# Reshaping a minibinder for a DUF1822 protein

The surface this binder covers, on a DUF1822 domain-containing protein from Planktothricoides, combines strand edges, the hydrophobic faces of neighbouring helices and a phenylalanine-rich patch bordered by charged residues. The 65-residue minibinder lays a strand along each side of the target's first strand, rests a helix against the helical region and stretches its tail over the patch.

Target sequence: MNKMTKLILEGNENALAQIRALFASGELEEILGVPVLGIDTVFEVQTAQPPLTQVNHLTQWFDNIFAIGWQSVGELLTTRQLAPAHFGQSIQRAKSIDLITDMVNLVVSLNRENADNVIVNLKVFPTTSPNLPANLKLIILAEGEIFKEVTSDTADQLIQCEFDAEPGGEFGVKLALGDAEITEDFVV

Starting binder: NRSLVTMYLPVKSFDKAIEILDSAVEILKKKVKKESLIVYLEMDEDGKEVTVERKIPSPFIKERN

Backbone model:
């Protein structure tokens, strides 16, 4: 018995609603001249797991409201680190991250470019040594996938990453060193 | 929570199915606003089930130049 060829589209409820609208409008009734013979819709309820991390609401930062653990850059960075930590006219907070063999300081800087765009800058600084440990990974996750990854070298005094985000955008920041992994989750 | 929509296609050629998959991805990139998606092609090729995956990233997070 031949199994029928399938395209399976996975997304959240809003994505599904838009996909259903495309079928209703006729825009997905055929693809490259091949008719879609039918569709099935399945809503899967993910088995509940307790949240392992708290989400950082960056909209609150623009009102100078910060969760426990987010400190001023002057509290966590050395004098020599302040110049390279500078990021224009922005809201900045820093958090000390324990990666078991090393501690590092994550600096998150936000610049609201306009109503629809926030520039996000991430910098990672060493704490007790002038250089970062080698092979420290700064990984940006969006929708559970790697959006960007930066890896330290033995001579690096910081690593950094910068991207644009629209309000409501979600991203994770993972710091990985050896077997240690710490993730901070954000919504813009 | 996640949702799946399965589309059934009368195609048996792997090469044609890949063309359809990539075309569907392009349509979805243009027409589905502000959401990420994963698109899977599943088919039977010579008695073996084959799966190909394509990801459409969220437009909320963008590279800077």
């Amino acid at each position: 018995m031949n199994k029928m060829t399938k395209l399976i589209l996975e997304g959240n409820e809003n994505a599904l609603a838009q996909i259903r609208a495309l079928f209703a409008s006729g825009e997905l009734e055929e693809i490259l001249g091949v008719p879609v013979l039918g569709i099935d819709t399945v809503f899967e309820v993910q088995t509940a797991q307790p949240p392992l991390t708290q989400v950082n609401h960056l909209t609150q930062w623009f009102d100078n409201i910060f969760a426990i653990g987010w400190q001023s850059v002057g509290e966590l960075l050395t004098t020599r680190q302040l110049a390279p930590a500078h990021f224009g006219q922005s809201i900045q907070r820093a958090k000390s991250i324990d990666l078991i063999t090393d501690m590092v300081n994550l600096v998150v800087s936000l610049n609201r470019e306009n109503a629809d765009n926030v520039i996000v800058n991430l910098k990672v600084f060493p704490t007790t040594s002038p250089n970062l440990p080698a092979n420290l990974k700064l990984i940006i996750l969006a929708e559970g996938e790697i959006f960007k990854e930066v890896t330290s070298d033995t001579a690096d005094q910081l690593i950094q990453c910068e991207f644009d985000a629209e309000p409501g955008g979600e991203f994770g920041v993972k710091l990985a060193l050896g077997d240690a992994e710490i993730t901070e989750d954000f919504v813009v | 929570n996640r949702s799946l929509v399965t589309m059934y296609l009368p195609v048996k050629s792997f090469d044609k199915a890949i063309e359809i998959l990539d075309s569907a991805v392009e349509i979805l990139k243009k027409k589905v606003k502000k959401e990420s998606l994963i698109v899977y092609l599943e088919m039977d090729e010579d008695g073996k089930e084959v799966t190909v995956e394509r990801k459409i990233p969220s437009p909320f997070i963008k590279e800077r130049n």

All structures and shifts in binding here are computed, not measured. Each candidate alters the best binder so far, called the reference, and every changed position belongs to the binder.

## L to Y at position 4, R to W at position 64

With these changes, predicted binding is flat against the reference. In the first strand, tyrosine keeps leucine's contacts with target I8, E10 and V42. In the tail, tryptophan finds no stable partner, giving up arginine's salt bridges to target E162 and D164. Those bridges may contribute little, and the starting binder remains the reference.

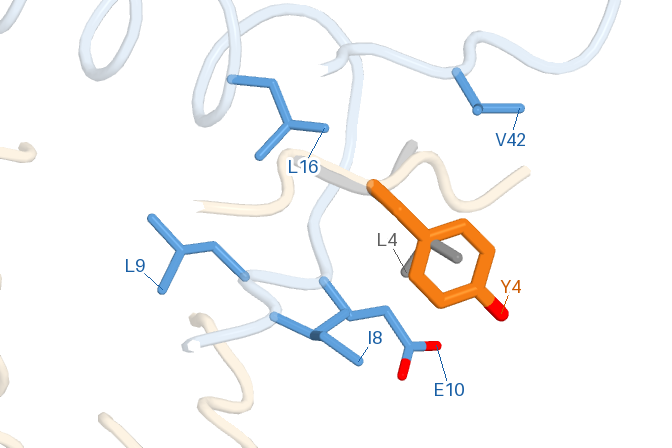
L to Y at position 4, with the old binder overlaid on the new pose, the old side chain gray, the new one orange and target residues including I8, E10 and V42 blue. The close-ups each come from a single predicted structure, whose polar contacts are dashed; the text goes by what most predictions agree on, which may be fewer bonds.

## E to A at position 42

This candidate is predicted to engage the target as strongly as the reference does, and is not kept. Alanine loses a salt bridge to target K6 and contact with target I8. The second strand's backbone hydrogen bond to that lysine survives, and may matter more than the side chain.

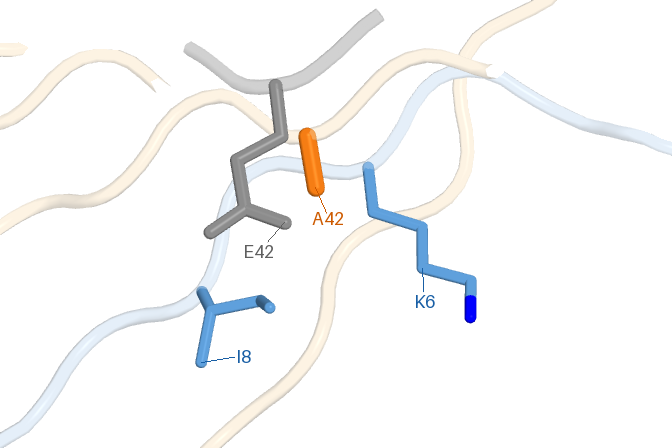
E to A at position 42, beside target K6 and I8.

## I to N at position 38, I to L at position 61, R to N at position 64

Here the changes keep modelled binding steady, so the reference stands. Binder N38 replaces packing against target E10 with a hydrogen bond, and binder N64 trades its salt bridges for a hydrogen bond to target E162. Leucine at 61 fills the same hydrophobic patch as isoleucine, among target F147, F163 and F171.

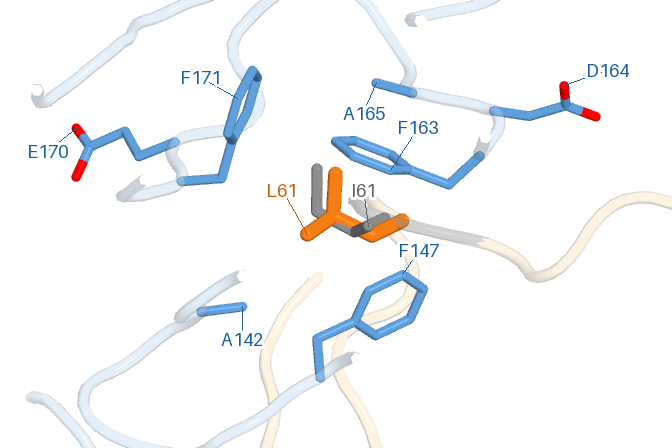
I to L at position 61, among target F147, F163 and F171.

## L to D at position 4

Predicted affinity probably stays level with the reference, which is retained. Aspartate still touches target I8 and E10 and keeps the backbone bond to target V42. Since leucine, tyrosine and aspartate all serve, this position seems to depend mainly on its backbone.

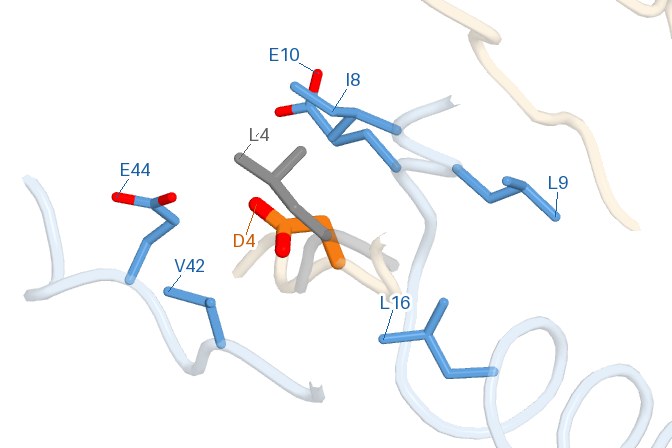
L to D at position 4, near target I8, E10 and V42.

## S to D at position 3, S to N at position 23

Once these changes are introduced, the binder is predicted to be neither tighter nor weaker. Aspartate preserves serine's contacts with target G11, L16 and F43. On the helix, asparagine reaches target I31 as well as L32. Neither change is carried forward.

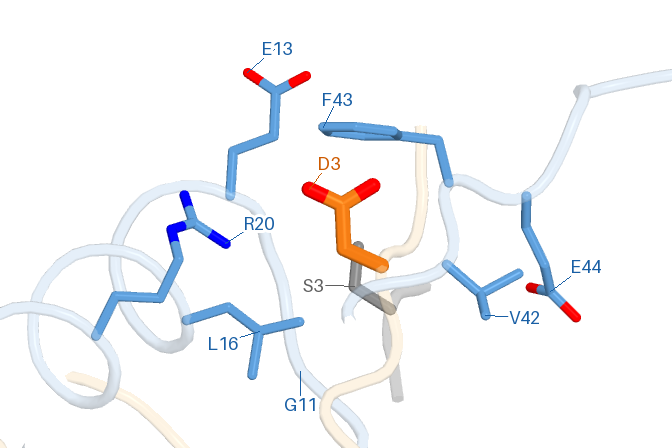
S to D at position 3, near target G11, L16 and F43.

## V to I at position 5, E to Q at position 42, K to R at position 62

Computed binding goes up against the reference. Isoleucine's extra carbon extends the first strand's hydrophobic reach from target L16 to I19 and I39. Glutamine drops the salt bridge to target K6, while the tail's arginine adds a hydrogen bond to target N117 and a salt bridge to target E166. Either set of new contacts could explain the gain, and all three changes enter the reference together.

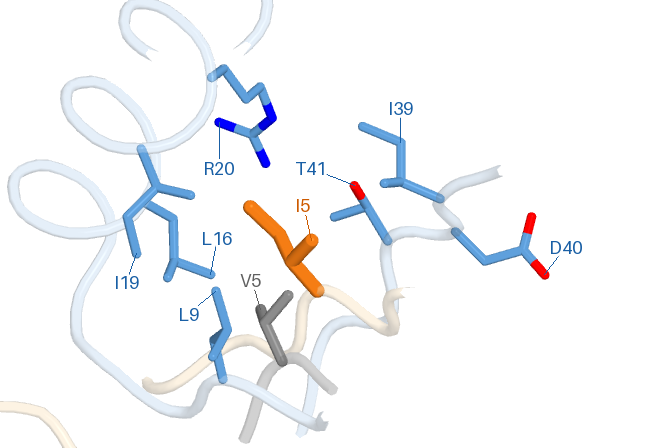
V to I at position 5, among target L16, I19 and I39.

## T to I at position 6, Y to L at position 40

This candidate is expected to engage the target more strongly than the reference does. Binder I6 keeps threonine's contact with target K6 and adds target I8. From the other strand, binder L40 still touches that same isoleucine but gives up tyrosine's contacts with target E10. A more hydrophobic enclosure for target I8 is a plausible reason, though neither change is tested alone. Both are kept.

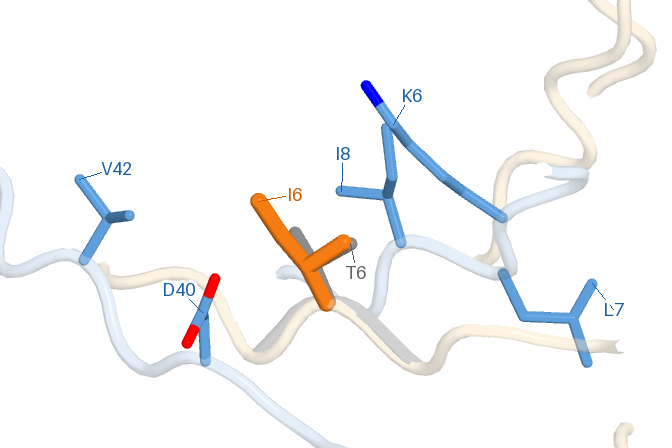
T to I at position 6, near target K6, I8 and D40, with the old binder overlaid on the new pose.

## P to L at position 10

Here leucine leaves predicted binding steady and is not adopted. Proline, in the loop after the first strand, rests against target V34, P35 and L37. Leucine keeps the last of these and turns toward target N2 and M4, apparently an even trade.

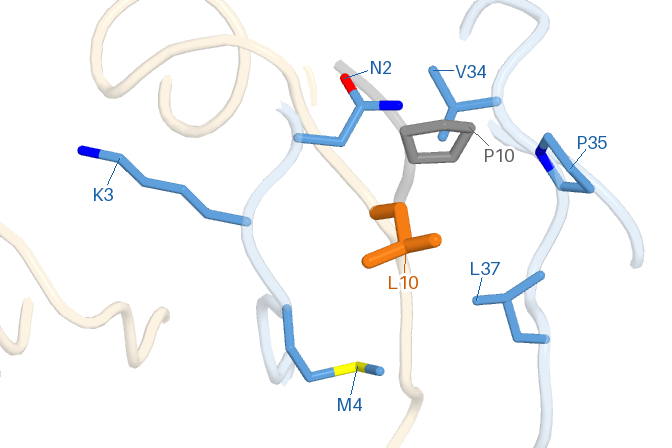
P to L at position 10, with target N2, M4, V34, P35 and L37.

## S to H at position 3, Y to H at position 8

Modelled affinity probably sinks below the reference, so both changes are dropped. Binder H3 gains contacts with target E13 and L16 but loses the backbone bond to target G11. Binder H8 keeps tyrosine's hydrogen bonds, yet its smaller ring no longer packs against target G38, I39 and D40. Either loss could be responsible.

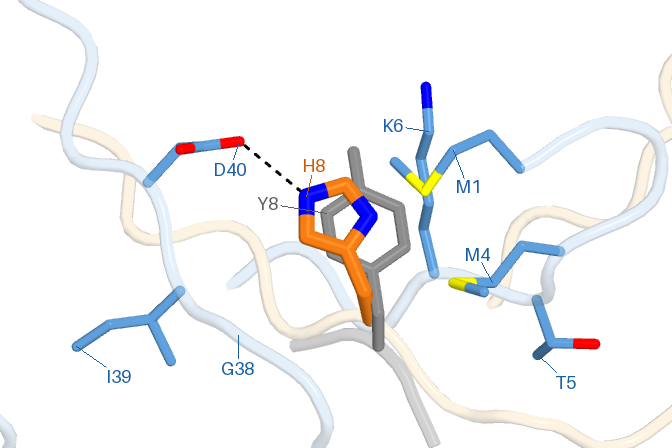
Y to H at position 8, near target M4, K6, I39 and D40.

## L to D at position 9, R to K at position 62

With these changes in place, the binder is predicted to be far weaker, and the reference stands. Aspartate abandons leucine's hydrophobic contacts with target L7 and V36 and its backbone bond to target T5, and pairing shifts further along the strand. Lysine loses arginine's links to target N117 and E166. Because earlier designs tolerate that lysine, placing a charge in a hydrophobic site is the likelier main cause.

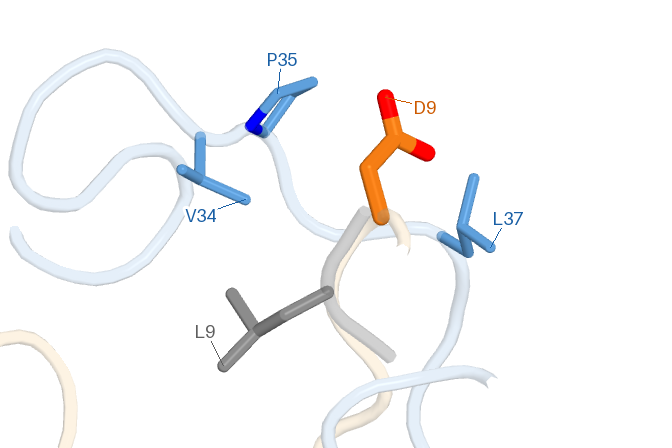
L to D at position 9, near target V34, P35 and L37, with the old binder overlaid on the new pose.

## M to E at position 43

Predicted binding goes down against the reference. Methionine, in the second strand, lies against target T5. Glutamate forms a hydrogen bond to it instead, while binder V11 loses its own backbone hydrogen bond to that threonine. Nonpolar packing seems to suit this spot better, and methionine stays.

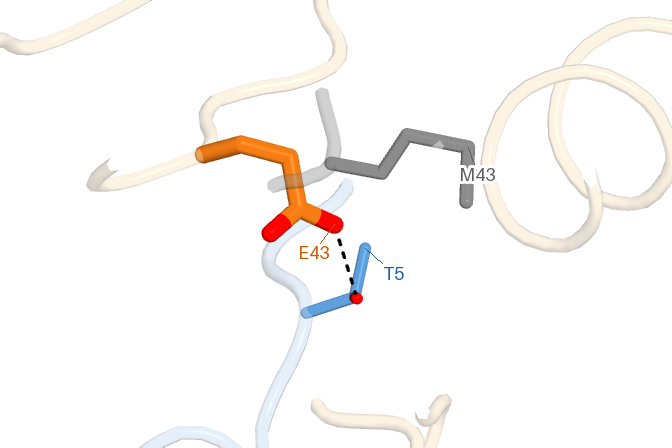
M to E at position 43, beside target T5.

## S to G at position 3

The glycine candidate is modelled as engaging the target more strongly than the reference does, and takes its place. Removing the side chain costs the contact with target F43 but preserves the backbone bond to target G11, and binder N1 gains a backbone bond to target E13. Glycine's flexibility may let the end of the chain settle closer to the target.

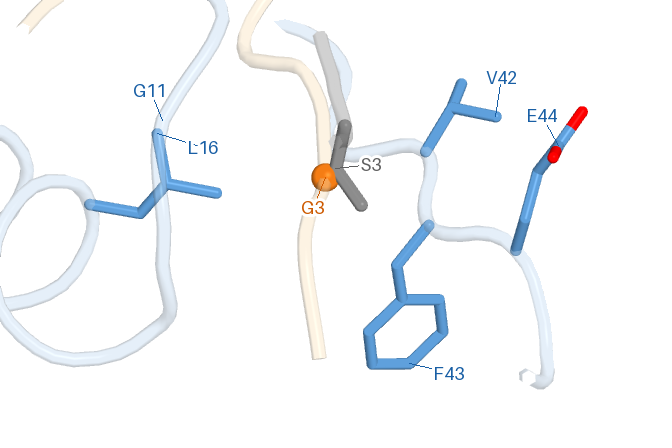
S to G at position 3, near target G11 and F43.

## S to K at position 58

Here lysine holds computed binding steady and is not kept. This loop position exchanges packing against target E143 for a backbone hydrogen bond to it. Despite the opposite charges, no salt bridge appears.

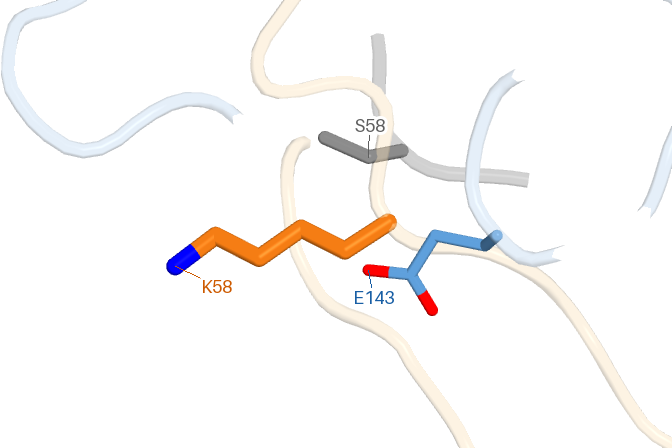
S to K at position 58, beside target E143.

## R to Y at position 2, Y to V at position 8, I to S at position 38

Predicted affinity probably falls below the reference, which stays as it is. Binder Y2 loses the salt bridge to target E10, though it gains a backbone bond to target E44, and binder S38 loses its packing against target E10. Valine at 8 keeps its backbone bonds but no longer reaches target K6, I39 or D40. This fits a preference for tyrosine there, although neither replacement at position 8 is tested alone.

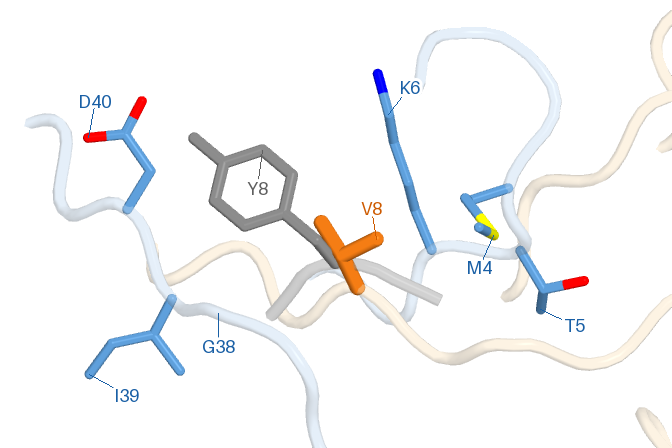
Y to V at position 8, near target M4, K6, I39 and D40.

## L to W at position 28, S to F at position 36, E to R at position 63

Once these changes are made, the binder is expected to become much weaker, and none is kept. On the helix, tryptophan leaves target I19 for target L28 and I31. Phenylalanine gives up serine's hydrogen bond to target E143 and moves onto target L9 and I19, the original partners of binder L28. Arginine loses glutamate's salt bridge to target K148 and only grazes target D164. Crowding and charge reversal may both contribute.

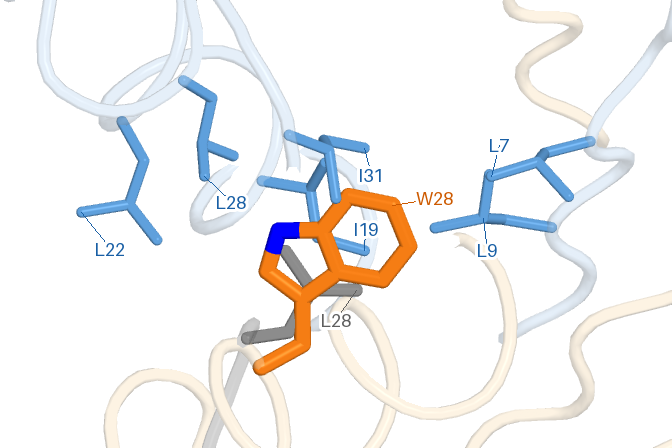
L to W at position 28, among target L9, I19, L28 and I31.

## I to F at position 20, I to F at position 38

Modelled binding drops sharply against the reference, so both isoleucines stay. On the helix, binder F20 keeps target V34 but loses target I31, while binder M7 loses target F23. Binder F38 makes the same contacts with target E10 as before. The rings may disturb the fit, but these modest shifts do not explain so large a drop.

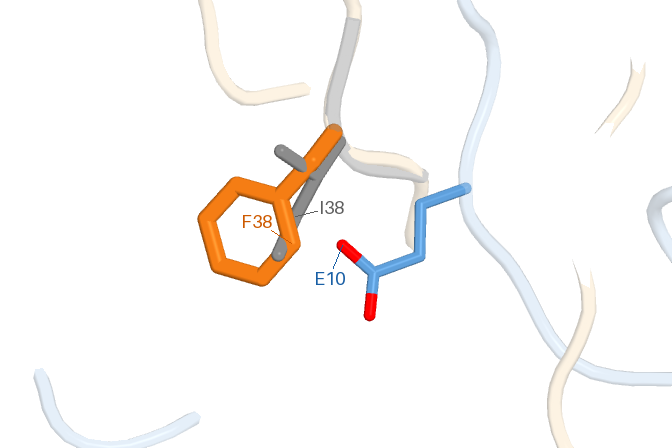
I to F at position 38, beside target E10.

## The resulting binder

The best design is the candidate that introduces S to G at position 3. It also carries I5, I6, L40, Q42 and R62, and is predicted to bind far better than the start, with a confidently modelled interface.

Final binder: NRGLIIMYLPVKSFDKAIEILDSAVEILKKKVKKESLIVLLQMDEDGKEVTVERKIPSPFIRERN

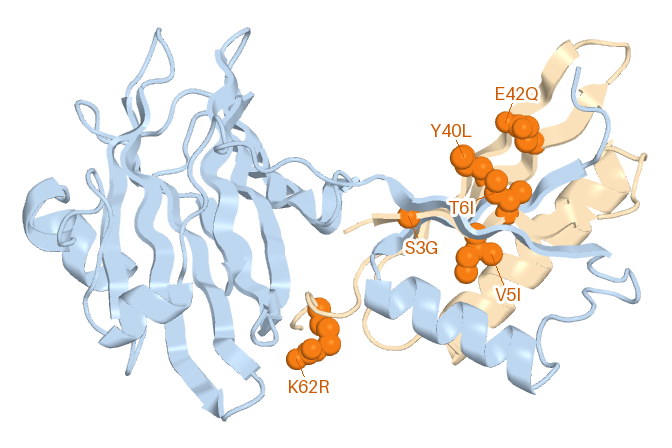
The whole final complex, with the target pale blue, the binder pale orange and side chains that differ from the start as orange spheres.

## What this target wants

The predictions favor a binder whose two strands flank the target's first strand with intact backbone hydrogen bonds, supported by hydrophobic side chains. On the binder, that means isoleucine at 5 and 6, leucine at 9 and 40, methionine at 43 and tyrosine at 8, with flexible glycine at 3. Only the preferences at 3 and 43 rest on single changes; the others are inferred from combinations.

Beyond the strands, the predictions favor aliphatic residues at helix positions 20 and 28, a small polar residue at 36, isoleucine or leucine at 61, arginine at 62 and glutamate at 63. Positions 4, 10, 23, 42, 58 and 64 tolerate the replacements tried, even when salt bridges are lost.

The models argue against acidic residues at 9 and 43 and, less certainly, smaller side chains at 8, charge reversal at 63 and bulky aromatic rings at 20, 28, 36 and 38.